The binder covers a patch of helices and loops on a probable nicotinate-nucleotide adenylyltransferase from Betaproteobacteria. The helices there mix small nonpolar side chains with aspartates, while the loops carry prolines, glycines and tryptophans.

Target sequence: MNRLPPIGLLGGSFDPVHAGHLQLAQDAQAALGLAEVVFVPAGRPWQKDRVTPAADRMRMVERALSGHAGWRVDDCEIARPGPSYTIETLRDWRAQIGADRPLVWILGFDQLRQLDTWHRWEELTQCAHLAFAQRAGLAASALPPTVRDWIAARRGTPADLRNAPNGTVVEFAMRPIDCSATQLRQALAEDPSATALARCLPPDVLAYIRAHGLYSAQALPR

Starting minibinder, 93 residues: GDDDGDFDFSNLEDMSDAELLRMLRRLARRLERDGRAPSAANMDRFLRVLYARLYRRRRPGDEEARRLYQDFYLRYKRWRFRNGLDSEDDRRR

The predicted pose of the binder on its target:
Amino acid sequence: MNRLPPIGLLGGSFDPVHAGHLQLAQDAQAALGLAEVVFVPAGRPWQKDRVTPAADRMRMVERALSGHAGWRVDDCEIARPGPSYTIETLRDWRAQIGADRPLVWILGFDQLRQLDTWHRWEELTQCAHLAFAQRAGLAASALPPTVRDWIAARRGTPADLRNAPNGTVVEFAMRPIDCSATQLRQALAEDPSATALARCLPPDVLAYIRAHGLYSAQALPR
Amino acid sequence: GDDDGDFDFSNLEDMSDAELLRMLRRLARRLERDGRAPSAANMDRFLRVLYARLYRRRRPGDEEARRLYQDFYLRYKRWRFRNGLDSEDDRRR
């Protein structure tokens, strides 16, 4: 038996963080037996509109995680030079936690569907396990054949995650949440006071967005 | 080349943390005063060493070094943007 439970890493732009991200973290932690979930905001937005989009995204994630003692934020991609390549994040984390601790990169299904476009995506399992959320009725038919075959060659179960530091791909169930950062940014631009926003945005995150005027029609990039 | 000025990037991994910090301060002053930076390749190498050695360790007592790195990196990114040198693809993972 592996001595320590796995650490889960959840990457994303979190622009803004919303209930879908939190549900994904919760379901992954429960299904996979994770010791913690670490949120890893993407560091390399295109820098054209700059003011402080990384700092705001960090603040919003910190506020969303308030009250979740086992969850935290790692700004490594924000502080690291160059593009936000997941393989570099995983190498960085592997170096810091040592060769033996199981490490899990958590994916939503939409990220999995695009996995073969990620830089050195086939090498990700040299540093970590991967775990992806089920999508009812669509998993096999919605994936590119290259991704589907790559998963099949590496497929395991949640129990397998403690037996090795990396290498296994695991599927887990997620409660469906109808929240999208793209739709929320549009809704905020249309009416930042809409009460429906609270369905997807934690109260402290929504308060931050409103106090700083984020995602207004003038603030949105083209 | 002239972009590098009198900075030597050939042995960064052998430099002490104190030497790296002195080089960082010198580069920060040059960027602020002259609006010039070393080649992109040498800056990328330097910043990756600084990130690994000064920022990522997160040990007690390293707050100043981490802050200096973060301030410099932010200024360098802004300088690149103002000069049309940033070619980032925002959808890459």
């Amino acid at each position: 038996m592996n001595r320590l439970p796995p650490i889960g890493l959840l990457g994303g732009s979190f622009d803004p963080v919303h209930a879908g991200h939190l549900q994904l973290a919760q379901d992954a932690q429960a299904a996979l037996g994770l010791a913690e979930v670490v949120f890893v905001p993407a560091g390399r937005p295109w820098q054209k509109d700059r003011v402080t989009p990384a700092a705001d995204r960090m603040r919003m994630v910190e506020r969303a995680l308030s009250g979740h003692a086992g969850w935290r934020v790692d700004d490594c991609e924000i502080a690291r030079p160059g593009p936000s390549y997941t393989i570099e994040t995983l190498r960085d984390w592997r170096a810091q936690i040592g060769a033996d601790r199981p490490l899990v990169w958590i994916l939503g299904f939409d990220q999995l569907r695009q996995l073969d476009t990620w830089h050195r995506w086939e090498e990700l399992t040299q540093c970590a396990h991967l775990a992806f959320a089920q999508r009812a009725g669509l998993a096999a038919s919605a994936l590119p054949p290259t991704v589907r075959d790559w998963i099949a060659a590496r497929r395991g179960t949640p129990a397998d995650l403690r037996n090795a530091p990396n290498g296994t791909v695991v599927e887990f169930a997620m409660r469906p949440i109808d929240c999208s950062a793209t739709q929320l940014r549009q809704a905020l631009a249309e009416d930042p006071s809409a009460t429906a926003l609270a369905r997807c945005l934690p109260p402290d995150v929504l308060a931050y967005i409103r106090a700083h005027g984020l995602y207004s029609a003038q603030a949105l990039p083209r | 080349g002239d972009d590098d000025g009198d900075f030597d990037f050939s042995n960064l991994e052998d430099m002490s943390d104190a030497e790296l910090l002195r080089m960082l301060r010198r580069l920060a002053r040059r960027l602020e005063r002259d609006g010039r930076a070393p080649s992109a390749a040498n800056m990328d190498r330097f910043l990756r060493v600084l990130y690994a050695r000064l920022y990522r360790r997160r040990r007690p007592g390293d707050e100043e070094a981490r802050r200096l790195y973060q301030d410099f990196y932010l200024r360098y990114k802004r300088w690149r943007f103002r000069n049309g040198l940033d070619s980032e693809d925002d959808r890459r993972r």

All structures and binding outcomes here come from computation, and none has been measured. Each design mutates the binder and is compared with the parent sequence, meaning the best one so far.

## Design 1: R48N/Y51A

What happens when R48N/Y51A shortens two side chains on the binder's second helix? Predicted affinity falls. A positive charge and an aromatic ring are gone, but neither parent nor variant docks reliably, so contacts cannot explain the result.

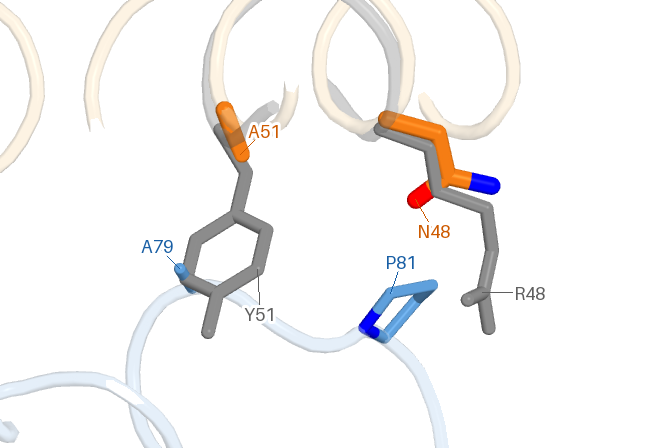
R48N/Y51A near target A79 and P81, with the old binder laid onto the new pose, old side chains gray, new ones orange and target residues blue. These views use one predicted model apiece and draw its polar contacts as dashes; the text follows the consensus of the predictions, so the two can differ.

## Design 2: Y55I/Q70F

What if Y55I/Q70F takes a ring from the second helix and adds one to the third? The pair is computed to be unfavorable. With the binder's placement uncertain, neither mutation can be tied to a lost interaction.

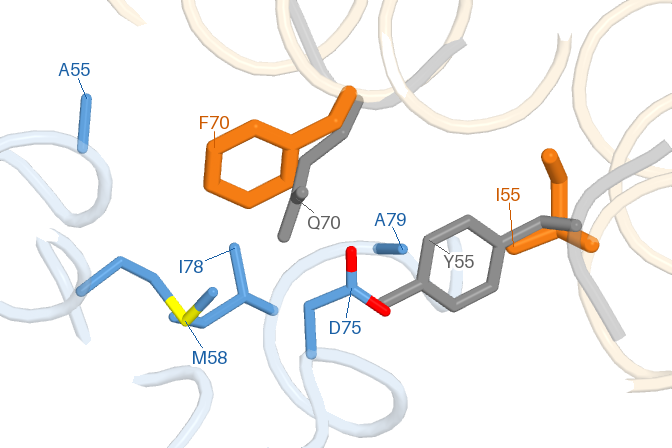
Y55I/Q70F near target D75, I78 and A79, with the old binder overlaid on the new pose.

## Design 3: R56Y/R93Y

How does R56Y/R93Y fare, with tyrosines on the second helix and at the tip of the tail? Predicted affinity is lower. Two positive charges give way to neutral rings, and no dependable pose emerges.

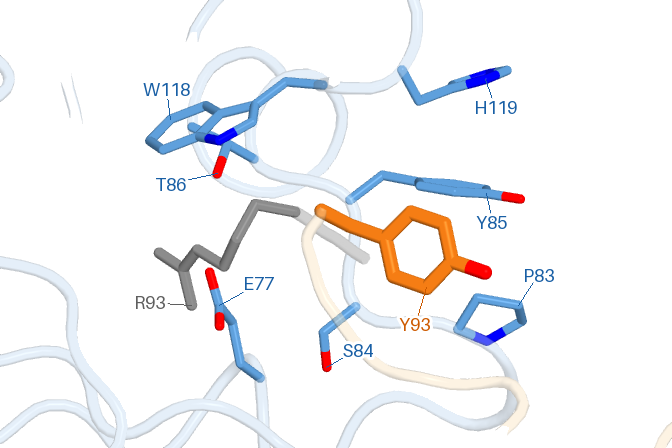
R93Y with target Y85, W118 and H119.

## Design 4: Y55S/Q70Y

What does Y55S/Q70Y do? Predicted affinity decreases, and the docking stays unresolved. As in design 2, position 55 loses a ring while position 70 gains one, so their effects cannot be separated.

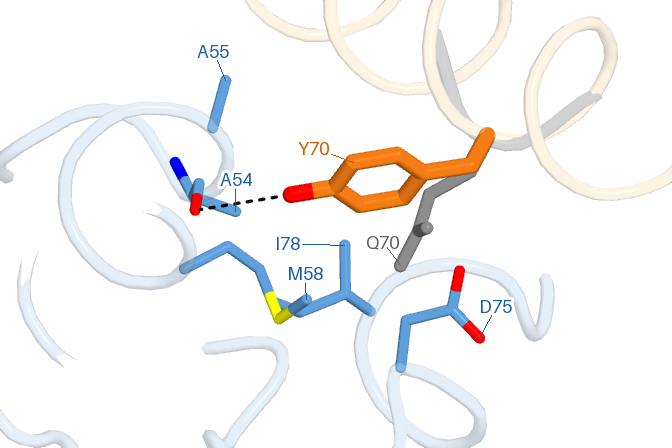
Q70Y near target A54, D75 and I78, with the old binder superposed on the new pose.

## Design 5: Y51D/E88P

Suppose Y51D/E88P puts an acid on the second helix and a proline in the tail: what follows? The change is computed to be unfavorable. Aspartate generally suits helices poorly and proline restricts the backbone, but no trustworthy pose shows whether either matters here.

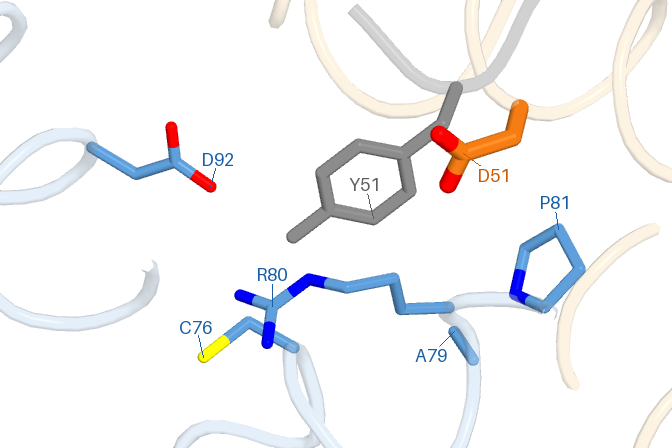
Y51D with target C76, R80 and D92.

## Design 6: R48K/F81I

And R48K/F81I, which keeps a positive charge on the second helix and a nonpolar group on the third? Predicted affinity falls. Both side chains change shape within their chemical class, though their target partners remain uncertain.

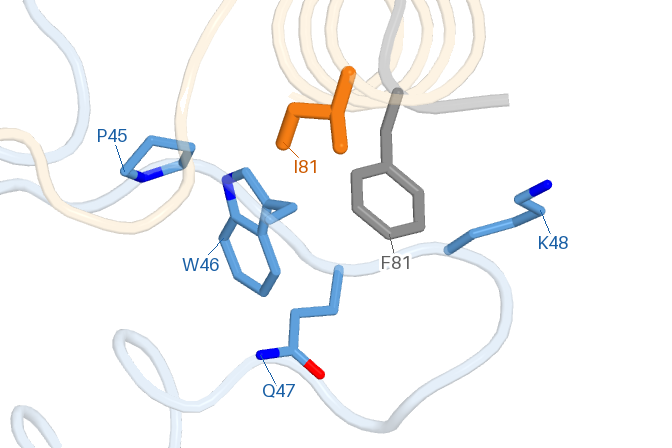
F81I with target P45, W46 and Q47.

## Design 7: Y51D/Y73D

What comes of Y51D/Y73D, turning a tyrosine on each of these helices into aspartate? Predicted affinity is lower. Broad rings become short acids that are costly to bury, a possible cause that the unsettled docking cannot confirm.

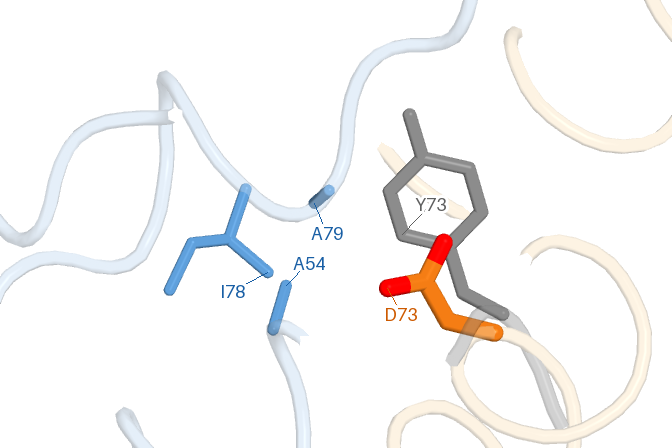
Y73D near target A54, I78 and A79, with the old binder laid over the new pose.

## Design 8: R48F/R92L

How does the binder respond when R48F/R92L makes a helix site and a tail site nonpolar? Predicted affinity decreases. Extra hydrophobic surface at these positions does not give it a definite place on the target.

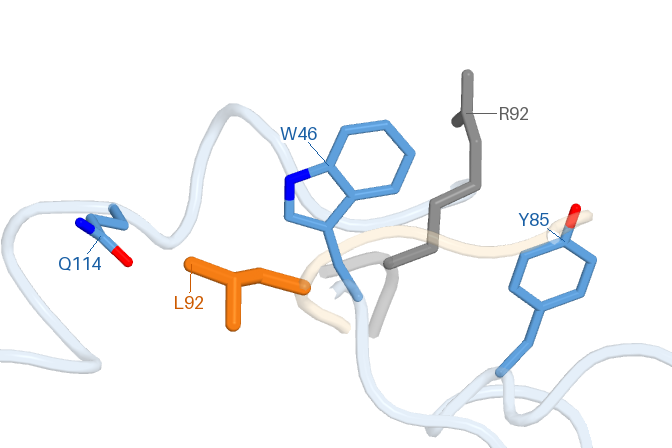
R92L with target W46, Y85 and Q114.

## Design 9: Y51L/R56M

What about Y51L/R56M, both on the second helix? This is computed to be unfavorable. The new side chains lack the hydrogen-bond donors of the old, but the pose is too uncertain to identify a broken bond.

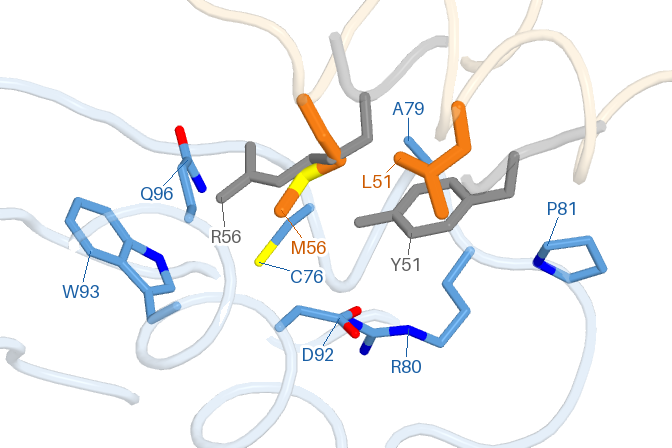
Y51L/R56M with target C76, R80 and D92.

## Design 10: Y55N/D90M

Where does Y55N/D90M lead, with a small amide on the helix and a methionine in the tail? Predicted affinity falls. There are again no reliable contacts to explain why.

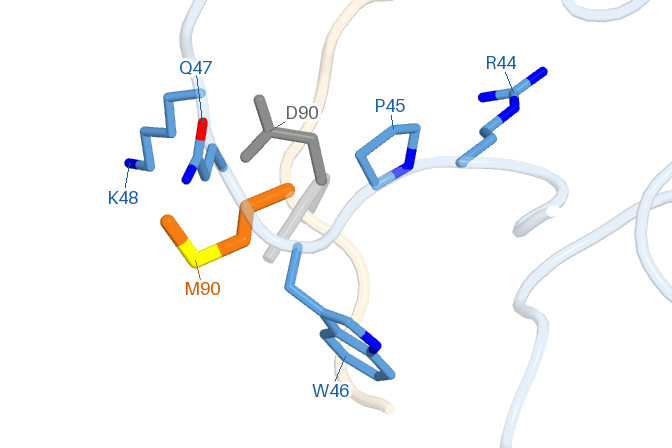
D90M with target P45, W46 and Q47.

## Design 11: Y51W/F81R

What if Y51W/F81R enlarges one helical ring and exchanges another for a charge? Predicted affinity is lower, with the binding mode still undefined. The starting design remains the parent sequence.

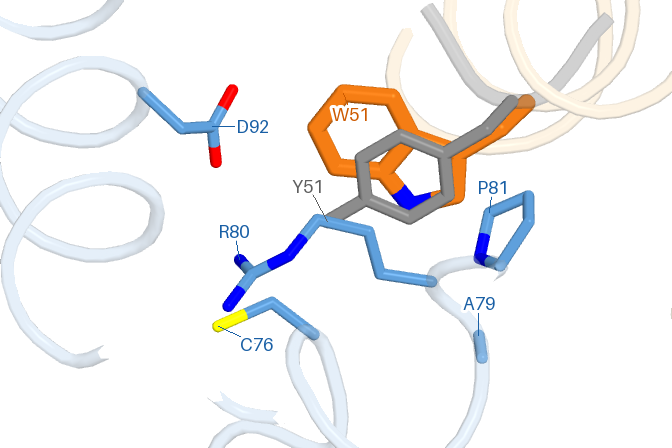
Y51W with target C76, A79, R80 and P81.

## Design 12: Q70L/R91H

How does Q70L/R91H fare, with leucine on the third helix and histidine in the tail? Predicted affinity rises sharply, and both mutations are carried forward.

The binder now takes a well-defined pose, with its L70 resting against target D75, I78 and A79. Binder H91 finds no lasting partner. Leucine plausibly suits the nonpolar I78 and A79 better than polar glutamine does, although neither mutation is tested alone.

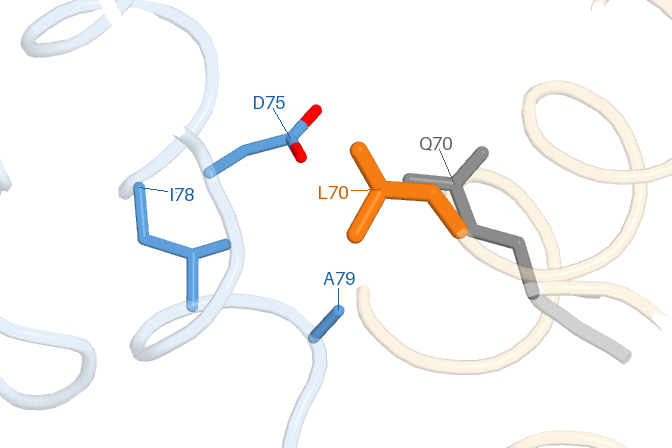
Q70L with target D75, I78 and A79.

## Design 13: M15R/R78E

What follows when M15R/R78E adds a charge in an early loop and reverses one on the third helix? The modelled interface improves, making this the parent sequence.

The contacts do not account for the gain. Binder position 15 has no consistent target partner before or after, and E78 gives up the contact that R78 makes with target P53.

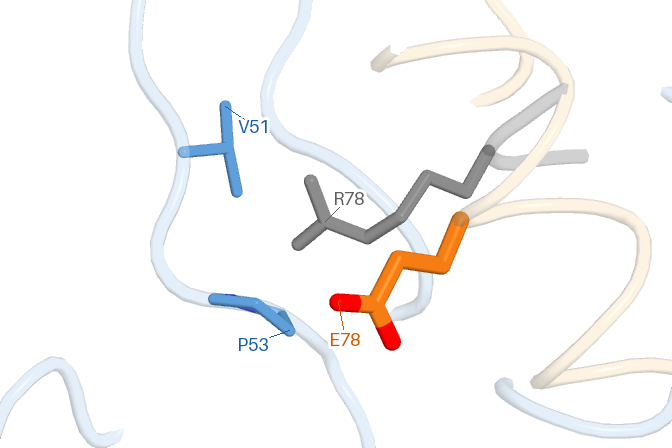
R78E with target V51 and P53.

## Design 14: L70H/Y73W

What does L70H/Y73W do to neighboring turns of the third helix? The modelled interface deteriorates severely, and the parent sequence stays.

Binder H70 still touches target A79 but loses D75. Binder W73 keeps tyrosine's packing against target A79, R80 and P81, while its hydrogen bond moves from the backbone of R80 to that of I78. Binder Y55 also loses its packing and hydrogen bond with target C76.

New salt bridges, from binder R48 to target E88 and binder R56 to target D74, do not compensate. A more polar residue at 70, a bulkier one at 73, or both may disturb the fit.

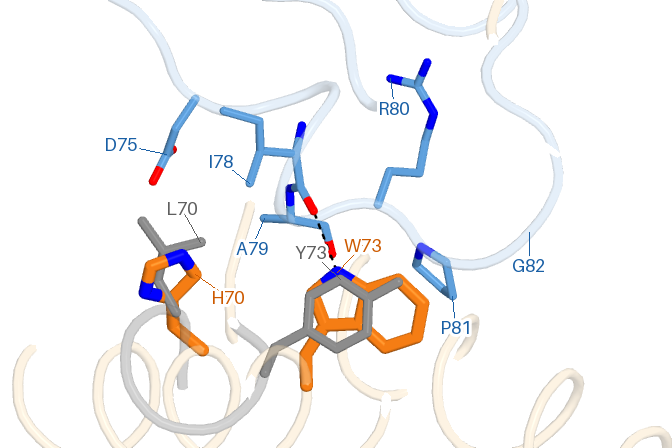
L70H/Y73W with target D75, I78, A79, R80 and P81.

## Design 15: D90L/R93Q

What happens when D90L/R93Q removes opposite charges from the tail? Predicted affinity is about the same, and the pair is not kept.

Binder D90 only grazes target G82, P83 and S84, whereas L90 lies against target Q47. Binder Q93 stays on target W118 but lacks the main-chain hydrogen bond between R93 and target H119. These changes may cancel, or each may matter little.

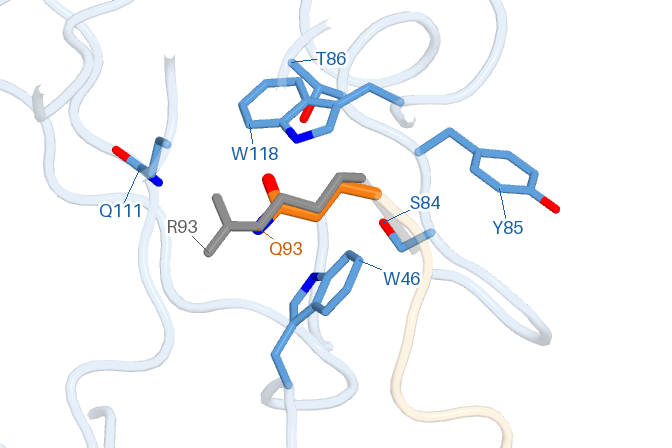
R93Q with target Y85, T86 and W118.

## Design 16: R58K/Y69L

And R58K/Y69L, in the loop after the second helix and on the third? Predicted affinity is essentially unchanged, so the parent sequence is retained.

Binder K58 preserves the salt bridge to target D74 and still touches Q96, though without arginine's hydrogen bond. Binder L69 loses tyrosine's packing and hydrogen bond with target A79, and binder Y73 loses its bond to target R80. Meanwhile, binder R48 and Y51 gain hydrogen bonds to the target backbone at P81 and C76, respectively, which may offset the losses.

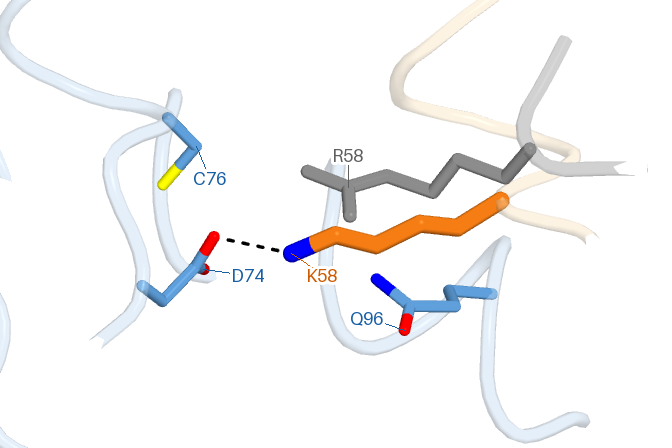
R58K with target D74, C76 and Q96.

## Design 17: L47F/R75S

What if L47F/R75S adds a ring to the second helix and removes a charge from the third? Predicted affinity increases greatly, and both mutations are kept.

Binder L47 only brushes target P81, while F47 settles against it, and aromatic faces often pair well with proline rings. Binder position 75 makes no persistent contact in either form. Nearby, binder Y51 gains packing against target C76 and a hydrogen bond to its backbone. Binder Y55 gives up its own bond to C76 and uses its backbone to bond with target Q96. F47 is the likelier cause, but a contribution from S75 cannot be excluded.

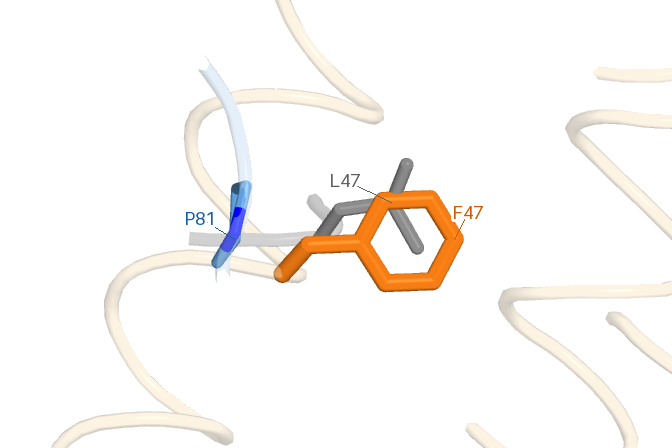
L47F with target P81.

## What the predictions favor

Design 17 is the best overall. It carries M15R/L47F/Q70L/R75S/R78E/R91H, and its predicted affinity is far higher than that of the start.

Final sequence: GDDDGDFDFSNLEDRSDAELLRMLRRLARRLERDGRAPSAANMDRFFRVLYARLYRRRRPGDEEARRLYLDFYLSYKEWRFRNGLDSEDDHRR

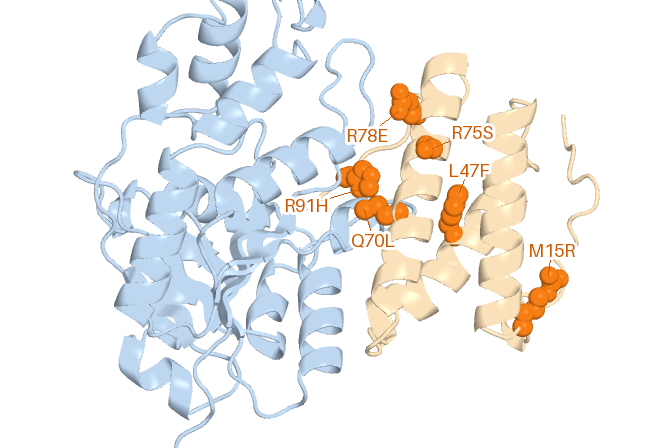
The final complex, with the target pale blue, the binder pale orange and side chains that differ from the start as orange spheres.

The predictions favor a binder that surrounds the target stretch from D75 to P81 with aromatic and aliphatic side chains. Binder F47 and R48 meet target P81, and binder L70 covers target D75, I78 and A79. Binder Y51, Y55, Y69 and Y73 gather around target A79, each combining packing with hydrogen bonding.

Beside this core, positive side chains match target acids: binder R56 pairs with D92 and binder R58 with D74, where lysine also appears to serve. In the final model, binder L74 touches target A54 and A55, and binder K77, E78 and F81 lie against target W46. The binder's tail reaches target G43, P45, W118 and H119, and seems tolerant of change at positions 90 and 93.

The predictions argue against replacing binder Y51, Y55, R48 or F81, and especially against combining histidine at 70 with tryptophan at 73. Because every mutation is made alongside another, the preference at any single position remains an inference.